A nanobody against a DUF6894 domain

The binder covers a surface where helices meet strands on a DUF6894 domain-containing protein from Alphaproteobacteria. The helices offer a tryptophan and charged side chains, while the strands offer nonpolar residues and an exposed backbone edge. All structures and binding effects here are computed; none are measured.

Target sequence: MAHFYFHIRREETLFEDRRGGEFPDVEAVWVWAESDARAMIREGQISGPVEAWWTEICDTTGGLVATLPFVGVLN

Starting nanobody: QVQLQESGGGLVQAGDSLRLSCAASGRTSGILTMGWFRQAPGKEREFVAASGGTTVYGDSVKGRFTISRNNAKNTVYLQMNSLKPEDTAVYYCVASSLLLYQGLDAPSAYQYWGQGTQVTVSS

Modelled complex:
């Protein structure tokens, strides 16, 4: 189990995740991040083109571990 | 659903070169990191190389192997030069839906795994 933060980025603007969560592996991280992004889109929580949005996944040191573009969760 | 198919394995002599290919099929638009692991008989899986948010090589292959991609074909390649008997293994293509910047050498970072292609290097 490791702790990750899921910040939301729109171009230059950062919406910080101060809580994060515990995850056993990258598959669990991806499942959560994809679900969160889909929910944000579905609930109208994003503005402008979806191409301008992504999740930045960071460890407890603030190091960037991965990104997930919101376009990547569309069907 | 993403399927990975490796090709290009075979029997070669020490000092030879070999190029592996891995084609992704299915819902490939979400594949952002691709790479290679290998496993010799009786050993643990070993990280070889990956290309994501950065490119990383395993210590035992640095300077000899090169990973590259053709994004239009959803294909990753592993150019293996100066092959040694120690490179004998089954080589697995791997892929992740995340664009990885760290942990590219961890098997748990990869959602999709190919069936593997055998590389045998004789002296």
């Amino acid at each position: 189990m490791a702790h990750f933060y899921f910040h939301i980025r729109r171009e230059e603007t950062l919406f910080e995740d101060r809580r994060g969560g515990e995850f056993p592996d990258v598959e669990a991280v991806w499942v959560w991040a994809e679900s969160d992004a889909r929910a944000m889109i579905r609930e109208g929580q994003i503005s402008g083109p979806v191409e301008a949005w992504w999740t930045e996944i960071c460890d407890t040191t603030g190091g960037l571990v991965a990104t997930l573009p919101f376009v990547g969760v569309l069907n | 659903q993403v399927q990975l198919q490796e090709s290009g394995g075979g029997l070669v002599q020490a000092g030879d070169s070999l190029r592996l290919s891995c084609a992704a099929s299915g819902r490939t638009s979400g594949i952002l990191t691709m790479g290679w692991f290998r496993q010799a008989p009786g050993k643990e899986r070993e990280f070889v190389a990956a290309s994501g948010g950065t490119t990383v090589y395993g210590d035992s292959v640095k300077g000899r192997f090169t990973i590259s991609r053709n994004n239009a074909k959803n294909t990753v390649y592993l150019q293996m030069n100066s092959l040694k008997p120690e490179d004998t293994a089954v080589y697995y293509c791997v892929a992740s839906s995340l664009l990885l910047y760290q942990g590219l050498d961890a098997p748990s970072a990869y959602q999709y795994w190919g069936q593997g292609t055998q590389v045998t290097v004789s002296s």

Numbering is sequential along each chain, with no antibody scheme. The nanobody initially binds mostly through its CDR3 loop. Each step mutates the reference, meaning the best design so far, and is compared with it.

1. What does isoleucine in place of Ala109 do in CDR3? It is predicted to be deleterious, so the starting design remains the reference. Both side chains rest on target Val26, and binder Ser108 gains contact with target Glu27. The contacts do not explain the loss, though the branched side chain may fit awkwardly.

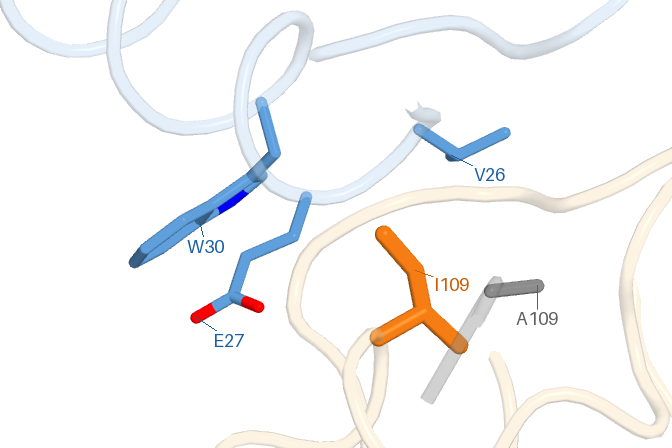
Isoleucine in place of Ala109 near target Val26, Glu27 and Trp30, with the old side chain gray, the new one orange and target residues blue. Here and below, any dashes link polar atoms that lie close in one sampled model; the description keeps to bonds found in a majority of the models.

2. How does lysine in place of Ser97 fare in CDR3? The mutant is predicted to bind more tightly and becomes the reference. Serine lies against target Trp30, whereas lysine only grazes Trp30, Leu68, Gly72 and Asn75. Binder Ser108 gains contact with target Asp25 and a backbone hydrogen bond with Glu27, so the benefit may be indirect.

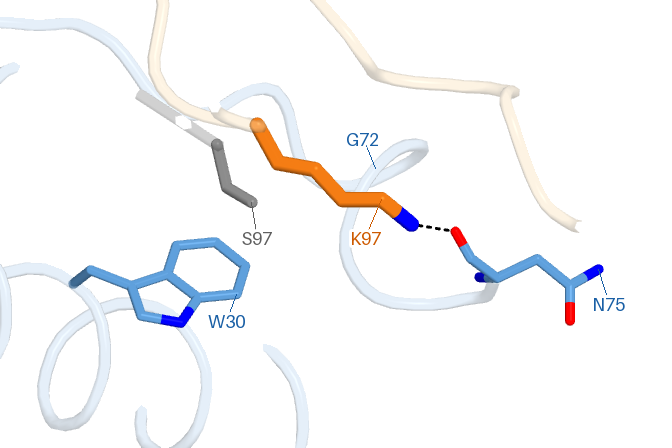
Lysine in place of Ser97, with target Trp30, Gly72 and Asn75.

3. What follows from aspartate in place of Ser29 in CDR1? The predicted effect is neutral, and serine stays. Its faint contact with target Asn75 disappears, while binder Arg27 settles against that residue and hydrogen-bonds to its backbone. This peripheral exchange seems to matter little.

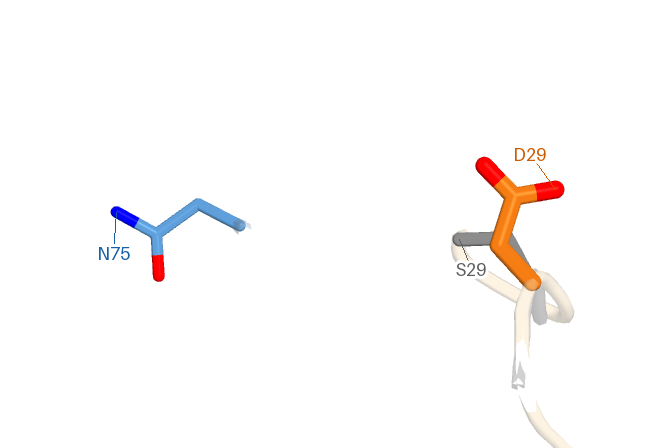
Aspartate in place of Ser29, with target Asn75.

4. Does CDR3 accept tyrosine in place of Gln102? The mutation is predicted to be strongly deleterious and is dropped. Glutamine hydrogen-bonds to the backbone of target Leu64, and both packs against Val65 and pairs with its backbone. The mutant cannot be placed reliably on the target, so its contacts are unknown.

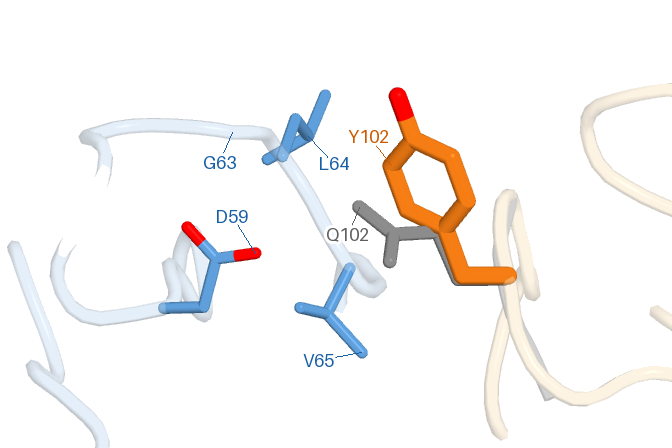
Tyrosine in place of Gln102, with target Asp59, Gly63, Leu64 and Val65.

5. What happens with serine in place of Leu99 in CDR3? Binding is predicted to be weaker, so leucine remains. Either residue makes a backbone hydrogen bond with target Thr67, leaving the loss unexplained by contacts. Leucine may help the loop hold its shape.

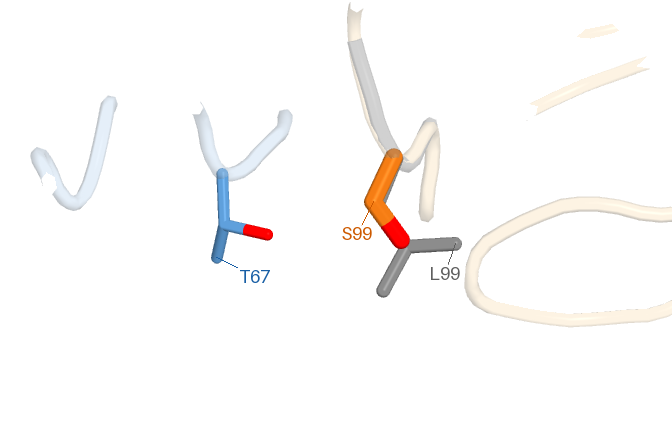
Serine in place of Leu99, with target Thr67.

6. What comes of serine in place of Gly30 in CDR1 together with phenylalanine in place of Leu98 in CDR3? The pair is predicted to be beneficial and forms the new reference. Serine firms up a slight contact with target Gly72. Phenylalanine keeps leucine's contacts with target Trp30, Ala66 and Leu68 and also reaches Ala33 and Ile57. Binder Lys97 gains a salt bridge with target Glu34, though near the like-charged Arg38. Binder Ser108 and Ala109 lose their contacts with target Asp25, Val26 and the Glu27 backbone. This step alone cannot divide the credit.

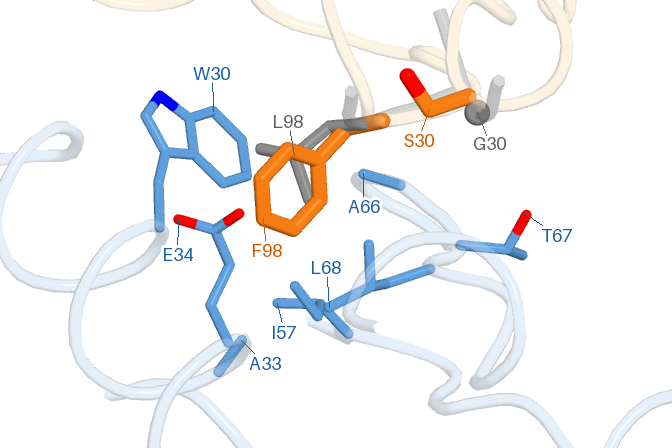
Phenylalanine in place of Leu98, made alongside serine in place of Gly30, with target Trp30, Ala33, Ile57, Ala66 and Leu68.

7. How does tyrosine in place of Gln102 behave in this background? It is predicted to bind far more weakly, and glutamine stays. Tyrosine preserves the packing and backbone pairing with target Val65 but loses the hydrogen bond to Leu64. A slim amide probably suits this strand edge better than a bulky ring.

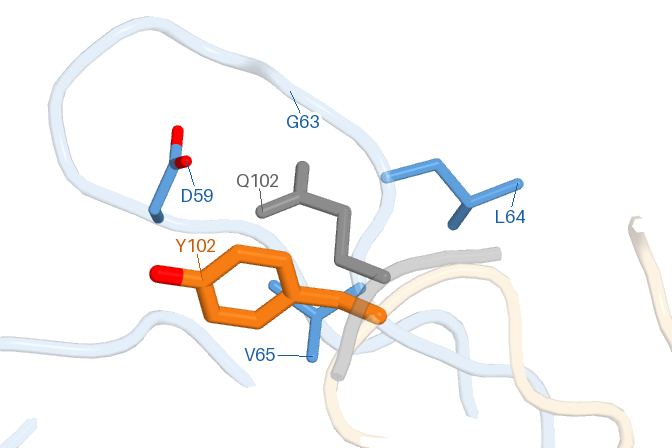
Tyrosine in place of Gln102, with target Asp59, Gly63, Leu64 and Val65.

8. What about leucine in place of Phe98, with binder Ser30 retained? The reversal is predicted to be deleterious and is discarded. Leucine no longer reaches target Ala33 or Ile57, and binder Leu100 and Ala109 come off target Trp30, although Lys97 moves onto it. This isolates a benefit of phenylalanine, which likely fills the hydrophobic pocket between helix and strands more completely.

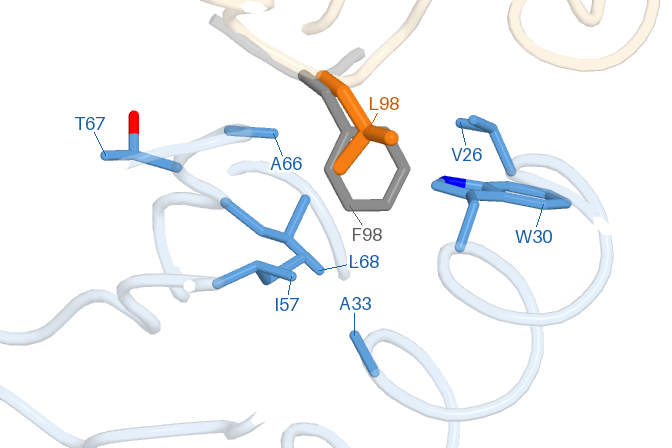
Leucine in place of Phe98, with target Trp30, Ala33, Ile57, Ala66 and Leu68.

9. Does serine in place of Thr54 in CDR2 matter? It is predicted to be neutral, and the reference stands. Neither residue makes lasting contact with the target, so the missing methyl group has little to affect.

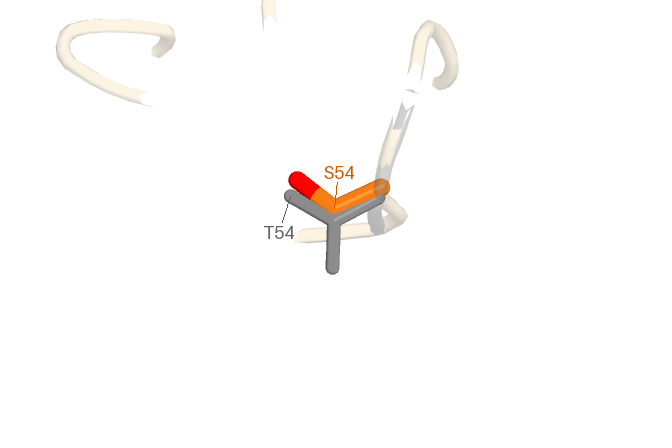
Serine in place of Thr54, with no target residue close enough to draw.

10. What is the effect of threonine in place of Leu100 in CDR3? Weaker binding is predicted, so leucine is kept. Leucine lies against target Trp30, while threonine merely brushes Val65 and Ala66. Binder Ala109 also loses Trp30. The shorter, more polar side chain probably covers the indole ring poorly.

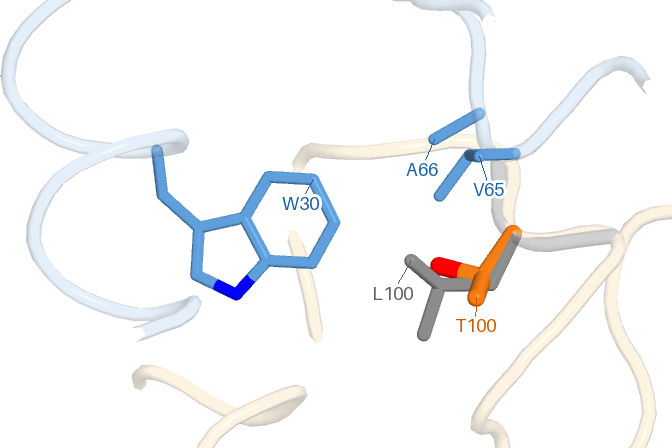
Threonine in place of Leu100, with target Trp30, Val65 and Ala66.

11. And threonine in place of Ser108 in CDR3? The prediction is neutral, and serine remains. Serine contacts target Glu27 and hydrogen-bonds through its backbone to Trp30; threonine only skims these residues and Val26. The looser contact carries no evident cost.

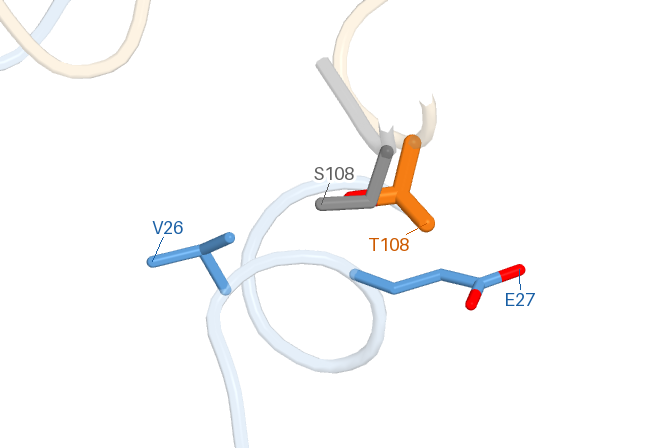
Threonine in place of Ser108, with target Val26 and Glu27.

12. What does histidine in place of Gly103 do in CDR3? The mutant is predicted to bind much more tightly and becomes the reference. Glycine has no stable target contact, whereas histidine packs against target Val26 and Trp30. Binder Ser108 gains a side-chain hydrogen bond to Trp30, while Lys97 loses its packing against target Glu34. The ring plausibly covers nonpolar helix surface that glycine leaves open.

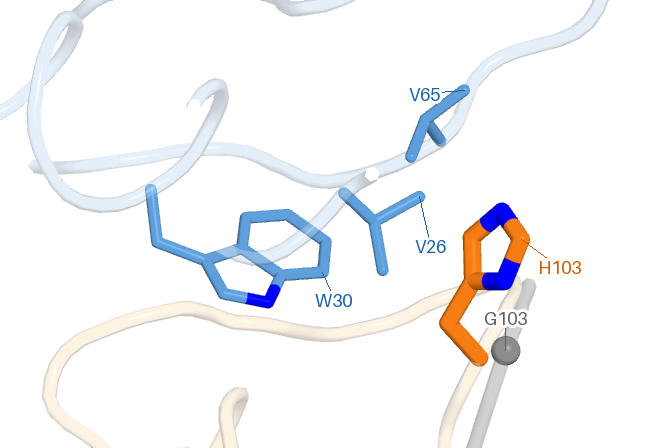
Histidine in place of Gly103, with target Val26, Trp30 and Val65.

13. How does methionine in place of Ser108 compare? It is predicted to be deleterious and is not kept. Methionine still touches target Glu27 but lacks the hydrogen bond to Trp30, and binder His103 loses Trp30 too. Since threonine is tolerated in an earlier background, this position may prefer a small hydroxyl-bearing residue.

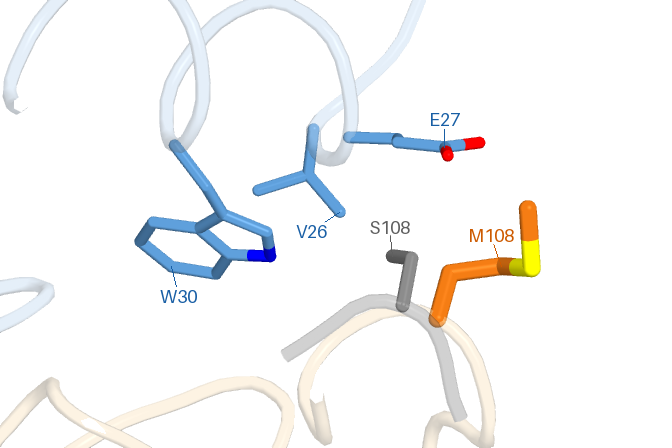
Methionine in place of Ser108, with target Val26, Glu27 and Trp30.

14. What results from valine in place of Phe98? This design is predicted to bind more weakly, so phenylalanine stays. Valine retains target Trp30, Ala66 and Leu68 but misses Ala33, Glu34 and Ile57. Binder His103 and Ser108 lose their hold on Trp30, though Ala109 gains a backbone hydrogen bond to it. Like leucine, valine appears too small for the pocket.

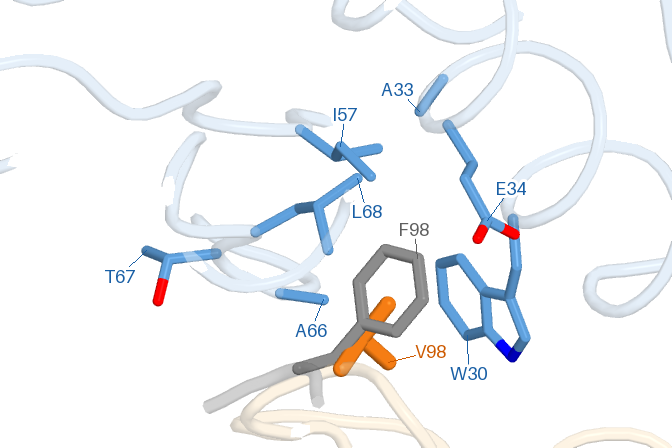
Valine in place of Phe98, with target Trp30, Ala33, Glu34, Ile57, Ala66 and Leu68.

15. Does asparagine in place of Tyr112 in CDR3 make a difference? Its predicted effect is neutral, and tyrosine stays. Neither residue consistently touches the target. Binder Lys97 gains packing against target Glu34 and Leu68 without apparent benefit.

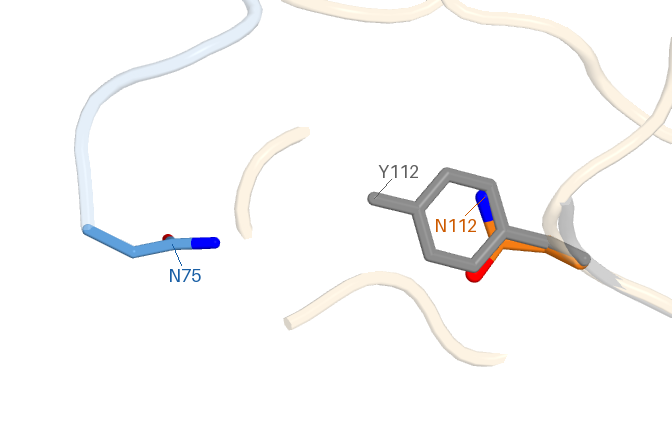
Asparagine in place of Tyr112, with target Asn75.

16. What do arginine in place of Lys97 and phenylalanine in place of Tyr101 do together in CDR3? The pair is predicted to be neutral and is not adopted. Arginine keeps the salt bridge with target Glu34, remains near Arg38, and adds packing and a hydrogen bond to the Gly72 backbone. Phenylalanine preserves tyrosine's contacts with target Leu64 and Val65. Both appear conservative, although opposing effects could cancel.

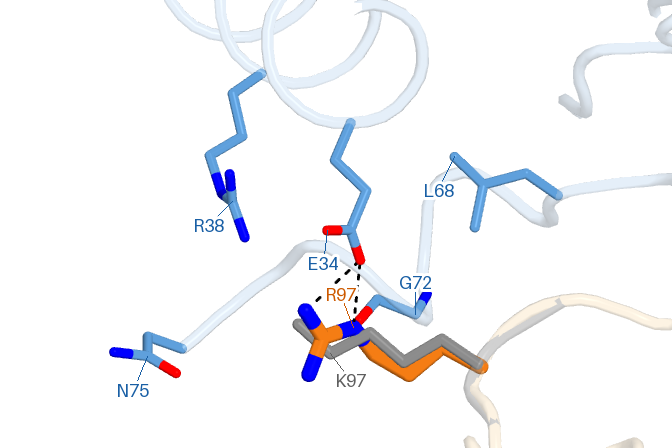
Arginine in place of Lys97, with target Glu34, Arg38, Leu68, Gly72 and Asn75.

The best design carries Ser30, Lys97, Phe98 and His103. It is predicted to bind far more tightly than the starting nanobody, with a confidently modelled interface.

Final nanobody: QVQLQESGGGLVQAGDSLRLSCAASGRTSSILTMGWFRQAPGKEREFVAASGGTTVYGDSVKGRFTISRNNAKNTVYLQMNSLKPEDTAVYYCVASKFLLYQHLDAPSAYQYWGQGTQVTVSS

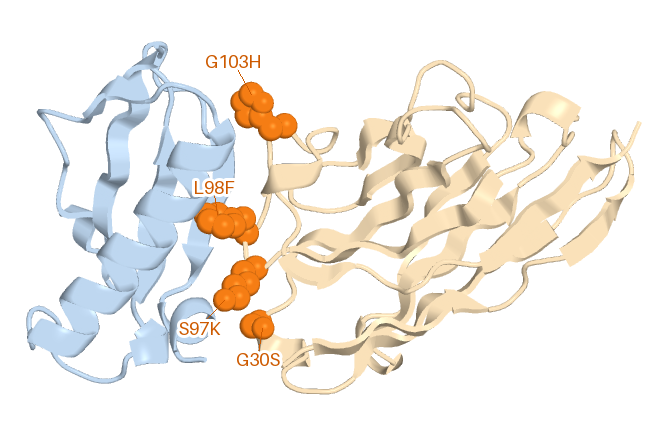
The final complex, with the target pale blue, the binder pale orange and side chains that differ from the start as orange spheres.

The predictions favor a CDR3 that surrounds target Trp30 while pairing with the neighboring strand. On the helix side, that means a large aromatic residue at binder position 98 reaching target Ala33 and Ile57, leucine at 100, and histidine at 103 against target Val26 and Trp30. A positive side chain at binder position 97 suits target Glu34, despite nearby Arg38. Along the strand, binder Leu99, Tyr101 and Gln102 make backbone hydrogen bonds with target Thr67 and Val65, and the glutamine also bonds to Asp59 and Leu64.

The predictions disfavor smaller aliphatic residues at binder position 98, small polar replacements at 99 or 100, methionine at 108, isoleucine at 109 and, most strongly, tyrosine at 102. The changes tried at 29, 54 and 112 make little predicted difference.